The target is a tail assembly chaperone from Bacillaceae.

Target sequence: MNIIDLDLLVSEPIQFKIGGEVFETPSSPSTQLVLQMVAIENKVKKAKNAEEQIHLLAEMVSLLLSQGERKVTIDEVLEKFSPVQMKKVVEVYQQKMTEINTNPN

Starting minibinder: MTSQELFRRTRAIAQELERTGDKREARRKLRALLDEYPFNPDEPAHAAIYSQALLFLISYDLGQLEQAERANQ

This is the structural model for those sequences.
């Protein structure tokens, strides 16, 4: 069972707990993160099958979880995370970014 | 386009989405906005706004592929 700490403040890092491990990613995304997300978004628009979808989802999760000191490879994501867990990581990050940008200080 | 204007237009799309639940329309509007104002690496203040929009587009498009695959079963 994965626990997502919803008490995070806007200025604090975003934390995920998956498989008993806590991952931390900054709430202030870098320029490099945005450029990598552009590349992934372009690939997602062209994806044709489930294998491509799963690899792109894993690539996105790897990217999001690698924004701190812990570097998470695509292979590690594919080995350790179910597709449901991968989708949840992306969904939580997206929801958090929406909250931050909707309530700027 | 200034950072303030980009933020304002993105926020308006998000607020409309929250009110209507219309993800397809929000996806359309966000894609059009990003096409009009491509991310400029020399303006890092835009990173948070772009990351939010890109995550929405990616999440939506991945969800559409999943729905199409279920319909083919």
């Amino acid at each position: 069972m994965n626990i997502i700490d919803l008490d995070l403040l806007v200025s604090e890092p975003i934390q995920f707990k998956i498989g008993g491990e806590v991952f931390e990613t900054p709430s202030s995304p870098s320029t490099q993160l945005v450029l990598q997300m552009v590349a992934i978004e372009n690939k997602v628009k062209k994806a044709k099958n489930a294998e491509e979808q799963i690899h792109l989802l894993a690539e996105m999760v790897s990217l999001l979880l690698s924004q701190g000191e812990r570097k998470v490879t695509i292979d590690e994501v594919l080995e350790k995370f179910s597709p449901v867990q991968m989708k949840k990581v992306v969904e939580v990050y997206q929801q958090k970014m929406t909250e931050i940008n909707t309530n700027p200080n | 386009m200034t950072s303030q204007e980009l933020f304002r237009r993105t926020r308006a799309i998000a607020q409309e989405l929250e009110r209507t639940g219309d993800k397809r329309e929000a996806r359309r509007k966000l894609r059009a906005l990003l096409d009009e104002y491509p991310f400029n690496p020399d303006e890092p203040a835009h990173a948070a706004i772009y990351s939010q929009a890109l995550l929405f587009l990616i999440s939506y498009d991945l969800g559409q592929l999943e729905q199409a695959e279920r319909a083919n079963q």

All structures and binding effects here are computed, not measured, and may be mistaken.

The first variant, R31->Y in the binder's second helix, ranked worse than the starting design. R31 had formed a salt bridge with the target's E41, while also lying near the like charge of the target's K45. Tyrosine removed the charge behind both the attraction and the repulsion. The salt bridge may have mattered more, but the variant could not be placed reliably on the target, so its contacts were unknown. The starting design remained the baseline.

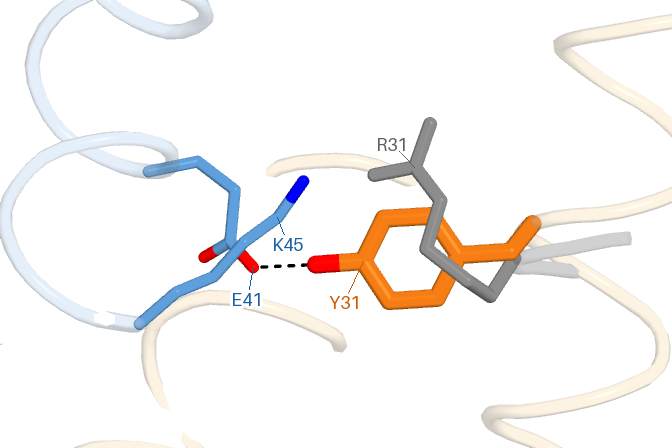
R31->Y beside target residues E41 and K45, with the old side chain in gray, the new one in orange and the target's residues in blue. Each close-up shows one of several predicted models, with close polar atoms joined by dashes; some don't hold up in repeat predictions, and the text doesn't count them.

L54->D, in the binder's third helix, was predicted to weaken binding greatly. The leucine had rested against the target's M37 and V38, both hydrophobic. No dependable binding arrangement emerged for the aspartate variant. A likely explanation is that a carboxylate pays heavily for leaving water, and these greasy side chains offer nothing in return.

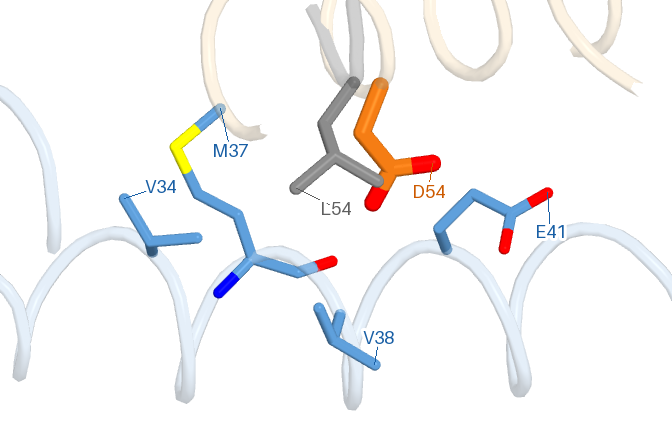
L54->D, with the variant laid onto the earlier design's pose near target residues V34, M37, V38 and E41.

A48->P, earlier in the same helix, was superior by the score. Proline kept the alanine's contact with the target's P29, and the backbone at this position gained a hydrogen bond to the target's N101. Proline often disrupts helices but is easier to accommodate near their beginning, and its rigid ring may have held the backbone in a useful position. This variant became the baseline.

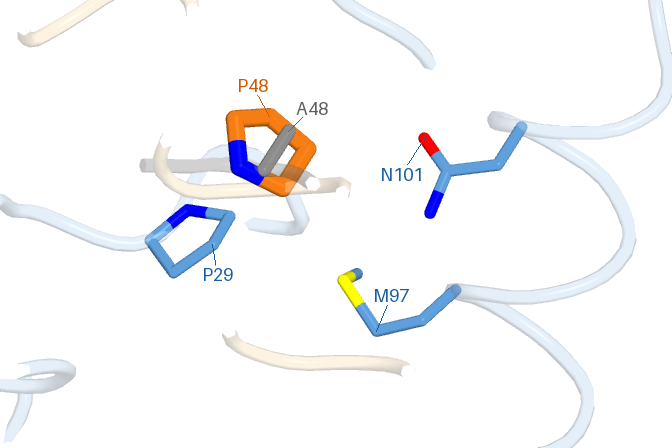
A48->P with the target's P29, M97 and N101.

Next came S51->I, also in helix 3, which was predicted to stabilize the complex by a large margin. The small, polar serine had touched the target's P29 and M37. Isoleucine kept P29, gave up M37, and reached the target's L33, V34, Y93 and M97. It probably filled a hydrophobic hollow that serine had left partly empty. Nearby, the binder's I58 took over from its L55 in contacting the target's M60. The mutation was carried forward along with A48->P.

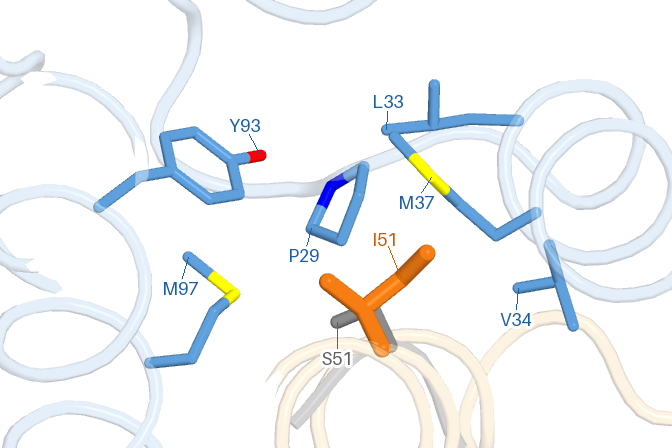
S51->I among target residues P29, L33, V34, M37, Y93 and M97.

With A45->Y, near the start of helix 3, the design ranked far worse than this new baseline. Alanine had made no consistent contact with the target, whereas tyrosine reached the target's L6. The binder's P48 also picked up the target's L9, while its I51 exchanged the target's Y93 for M37. The bulky ring may have bought a peripheral contact at the cost of the fit around I51. Alanine stayed.

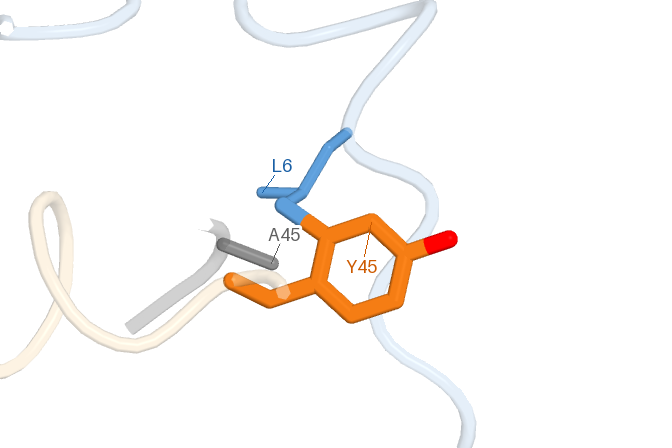
A45->Y next to the target's L6.

Q52->H, in helix 3, was predicted to destabilize the complex severely. Glutamine had lain against the target's M97 and T98 and hydrogen-bonded to T98 and N101. With histidine, the binder adopted a different pose, in which the new residue touched the target's V38 and hydrogen-bonded to its E41. Both side chains are polar, but a stiff ring presumably could not reproduce the reach and geometry of the flexible amide. The mutation was dropped.

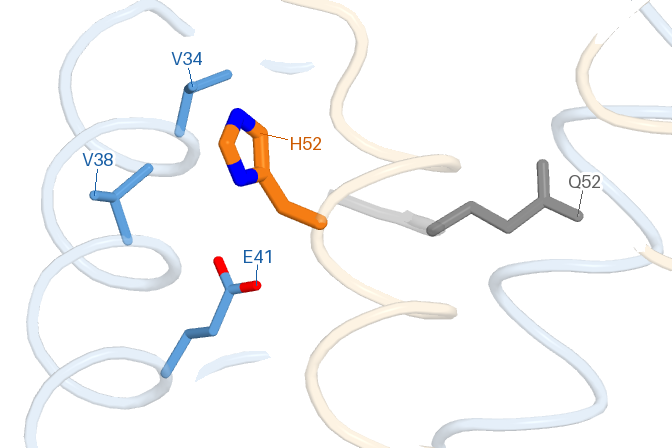
Q52->H, with the old binder laid onto the new pose near target residues V34, V38 and E41.

R31->Y then came up again in helix 2, now alongside P48 and I51, and was far inferior by the score. This time the contacts could be read. In place of arginine's salt bridge to the target's E41, tyrosine leaned on the target's E41 and K45 and hydrogen-bonded to both. Elsewhere, the binder's A47 lost the target's P29. Together, the two attempts suggested that neutral hydrogen bonds were a poor substitute for the charge pair, and arginine was retained.

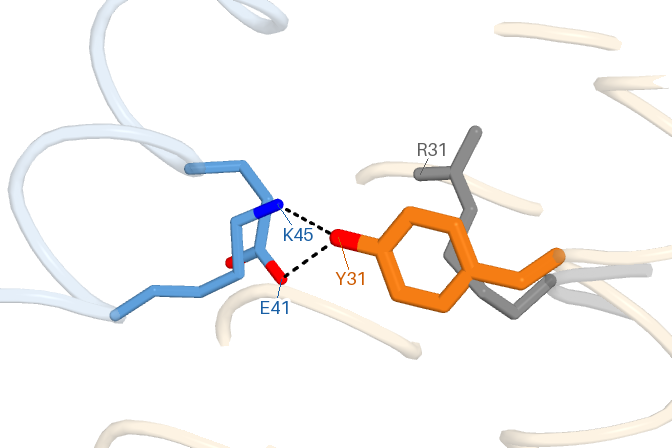
R31->Y with E41 and K45 of the target.

The helix 3 mutation L55->D ranked worse. Leucine had nestled against the target's M37, Y93 and Q94. Aspartate kept Q94 and met the target's M60, but lost M37 and Y93. As at position 54, putting a charge in largely nonpolar surroundings was the probable cost. New contacts farther along the helix, including binder L62 with target L57, did not rescue the variant.

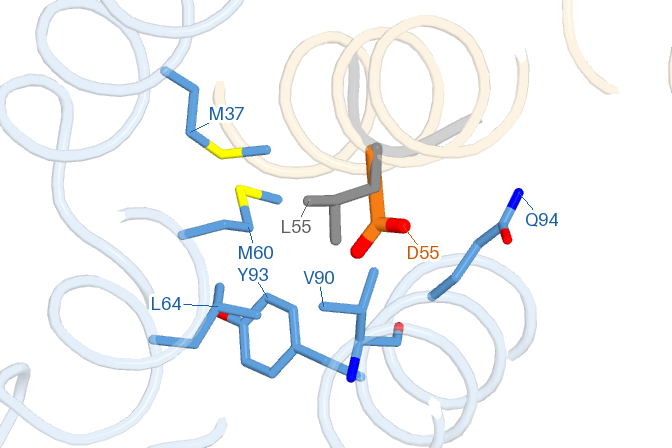
L55->D amid target residues M37, M60, L64, V90, Y93 and Q94.

Back at the neighboring position, L54->Y was predicted to weaken binding. Tyrosine preserved leucine's contacts with the target's M37 and V38 and extended to its E41, while the binder's A47 came away from the target's P29. A longer reach thus brought no benefit. Since both aspartate and tyrosine fell short here, the site seemed to prefer a medium-sized, wholly nonpolar side chain. The baseline kept its leucine.

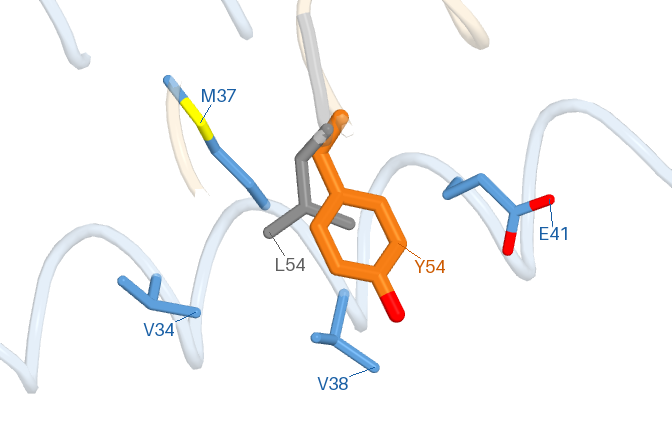
L54->Y with the target's V34, M37, V38 and E41.

I49->S, in helix 3, ranked far worse. Isoleucine had sat against the target's N101, which serine only grazed. The effects spread beyond that position: the binder's Q52 lost its hydrogen bond to N101, and the binder's L55 lost the target's M37 and Q94. Although other contacts appeared, such as binder F7 with target T98, the isoleucine's bulk may have been needed to seat this stretch of helix. The variant was set aside.

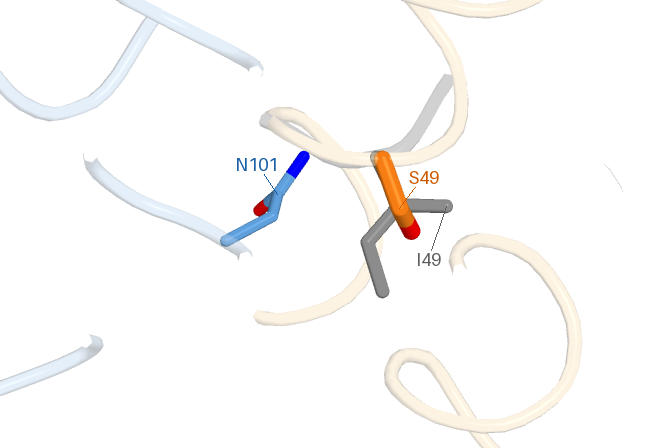
I49->S beside the target's N101.

I49->A, at the same spot, was much inferior to the baseline by the score. Alanine made a backbone hydrogen bond to the target's N101 in place of isoleucine's packing, and the binder's I58 lost the target's I40. Alanine is nonpolar and favors helices, so serine's polarity alone was unlikely to explain the previous result. Both replacements were small, which pointed to lost side-chain volume. I49 stayed in place.

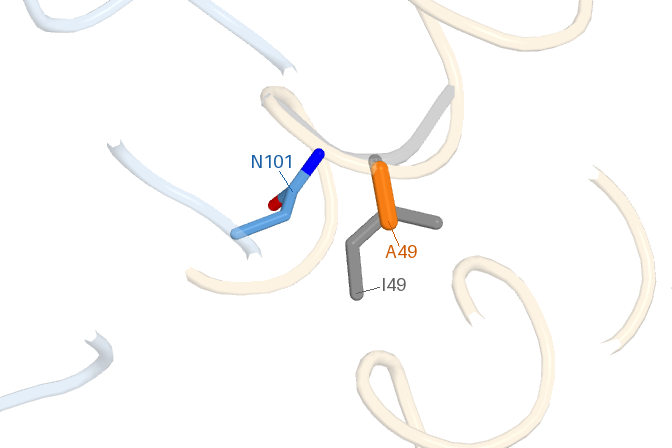
I49->A with N101 of the target.

Farther along helix 3, I58->L was predicted to destabilize the complex substantially. Isoleucine had fitted among the target's M37, I40, E41 and M60. Leucine held on to only M60 from that group and touched the target's V44 instead. The two side chains contain the same atoms but branch at different points, so this site apparently depended on shape as well as hydrophobicity. The baseline was unchanged.

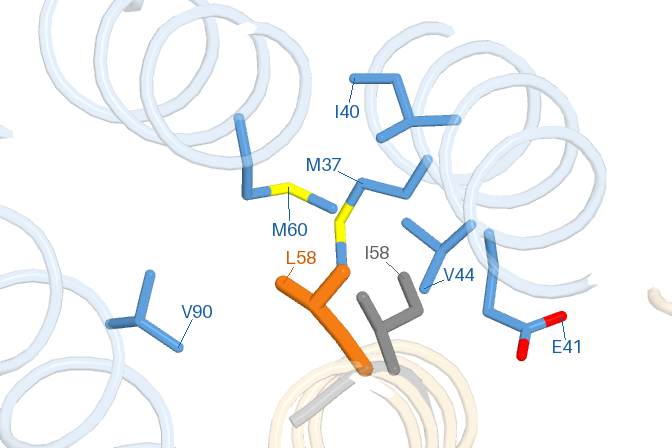
I58->L among the target's M37, I40, E41, V44, M60 and V90.

P44->H, at the beginning of helix 3, ranked much worse. Proline had only brushed the target's T31, while histidine settled against it. Among other shifts, the binder's A47 lost the target's P29. These contacts did not clearly explain so large a drop. One possibility is that proline, which suits a helix's first turn, had helped set the local backbone shape. It was kept.

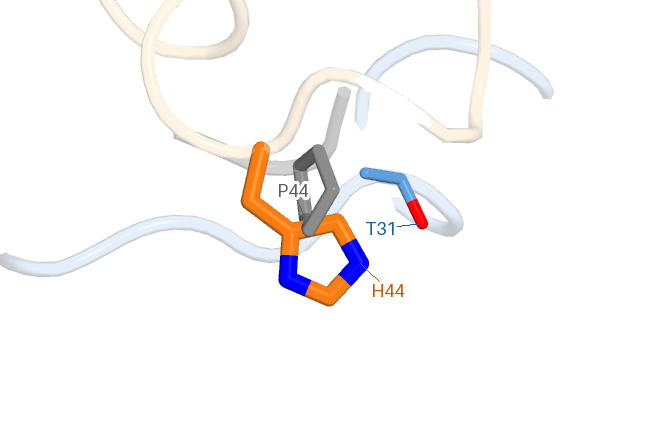
P44->H next to target residue T31.

In the binder's first helix, Q4->E was inferior by the score. Neither glutamine nor glutamate made a lasting contact with the target, and the only contact gained was between binder I51 and target M37. The added negative charge could have acted at a distance, but the contacts left the result unexplained. The mutation was not adopted.

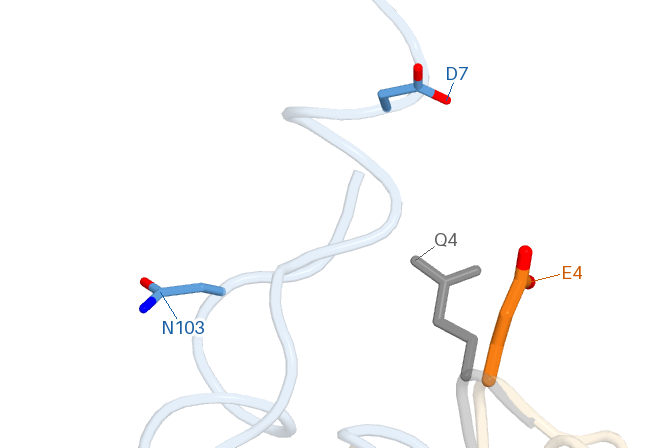
Q4->E with target residues D7 and N103.

L57->I, in the binder's third helix, was predicted to strengthen binding. Both leucine and isoleucine lay against the target's E41, so the residue's partner did not change. The difference appeared elsewhere, in a new backbone hydrogen bond between the binder's Q52 and the target's Q94. Altered branching may have adjusted how the helix sat, though the same bond had also appeared with I49->S and was evidently not enough by itself. This variant became the baseline.

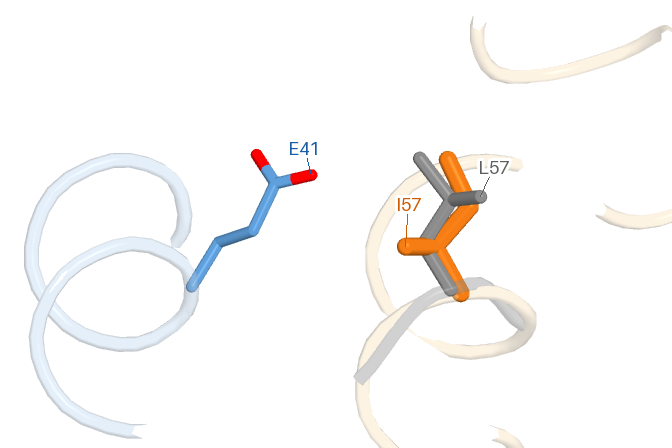
The binder's L57->I beside the target's E41.

R11->P, in helix 1, ranked about level with that baseline. Arginine and proline each contacted the target's T102, and the binder's L62 gained a contact with the target's L57. Arginine had formed no salt bridge to the target here, which may be why its charge was dispensable. The contacts did not reveal why a proline was tolerated within the helix. With no clear gain, R11 remained.

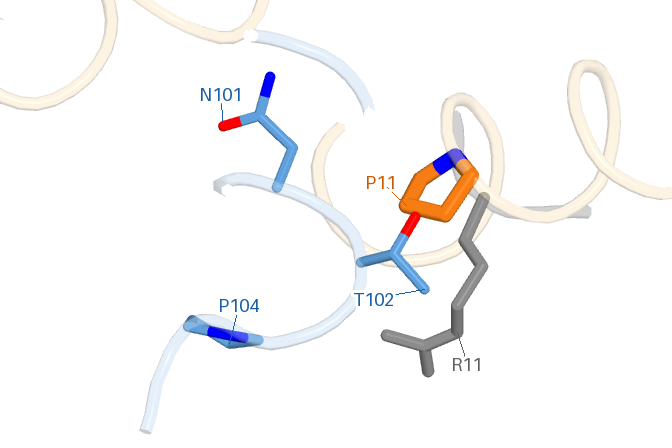
R11->P near target residues N101, T102 and P104.

The best design overall combined A48->P, S51->I and L57->I. It ranked far better than the starting design, and its interface was predicted with confidence.

Final sequence: MTSQELFRRTRAIAQELERTGDKREARRKLRALLDEYPFNPDEPAHAPIYIQALLFIISYDLGQLEQAERANQ

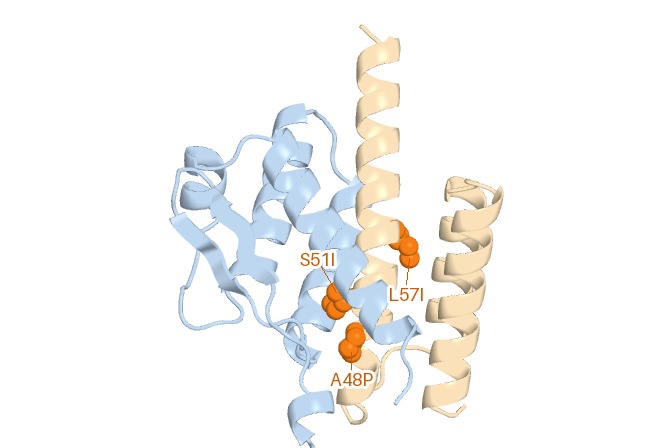
The whole final complex, with the target in pale blue, the binder in pale orange and the side chains that differ from the start as orange spheres.

For this target, the predictions favored a binder whose third helix presented closely fitting aliphatic side chains. The largest gain came from isoleucine at binder position 51, facing the hydrophobic patch around the target's L33, V34, Y93 and M97. Leucines at binder positions 54 and 55 and isoleucine at 58 continued that surface around the target's M37. Branching mattered, with isoleucine preferred over leucine at both 57 and 58. Earlier in the helix, the predictions favored prolines at 44 and 48, a small residue at 45 and the bulk of isoleucine at 49.

Around that core, the favored design kept specific polar partners: binder Q52 hydrogen-bonded to the target's T98 and N101, and binder R31 paired with the target's E41. The binder's E66 also formed a salt bridge with the target's K87, though no variant tested it. The predictions argued against placing acidic residues on the hydrophobic face, shrinking position 49, or introducing aromatic rings at 31, 44, 45, 52 or 54. Those rings all found new contacts and still ranked worse, so an extra contact was a poor guide to a better predicted fit.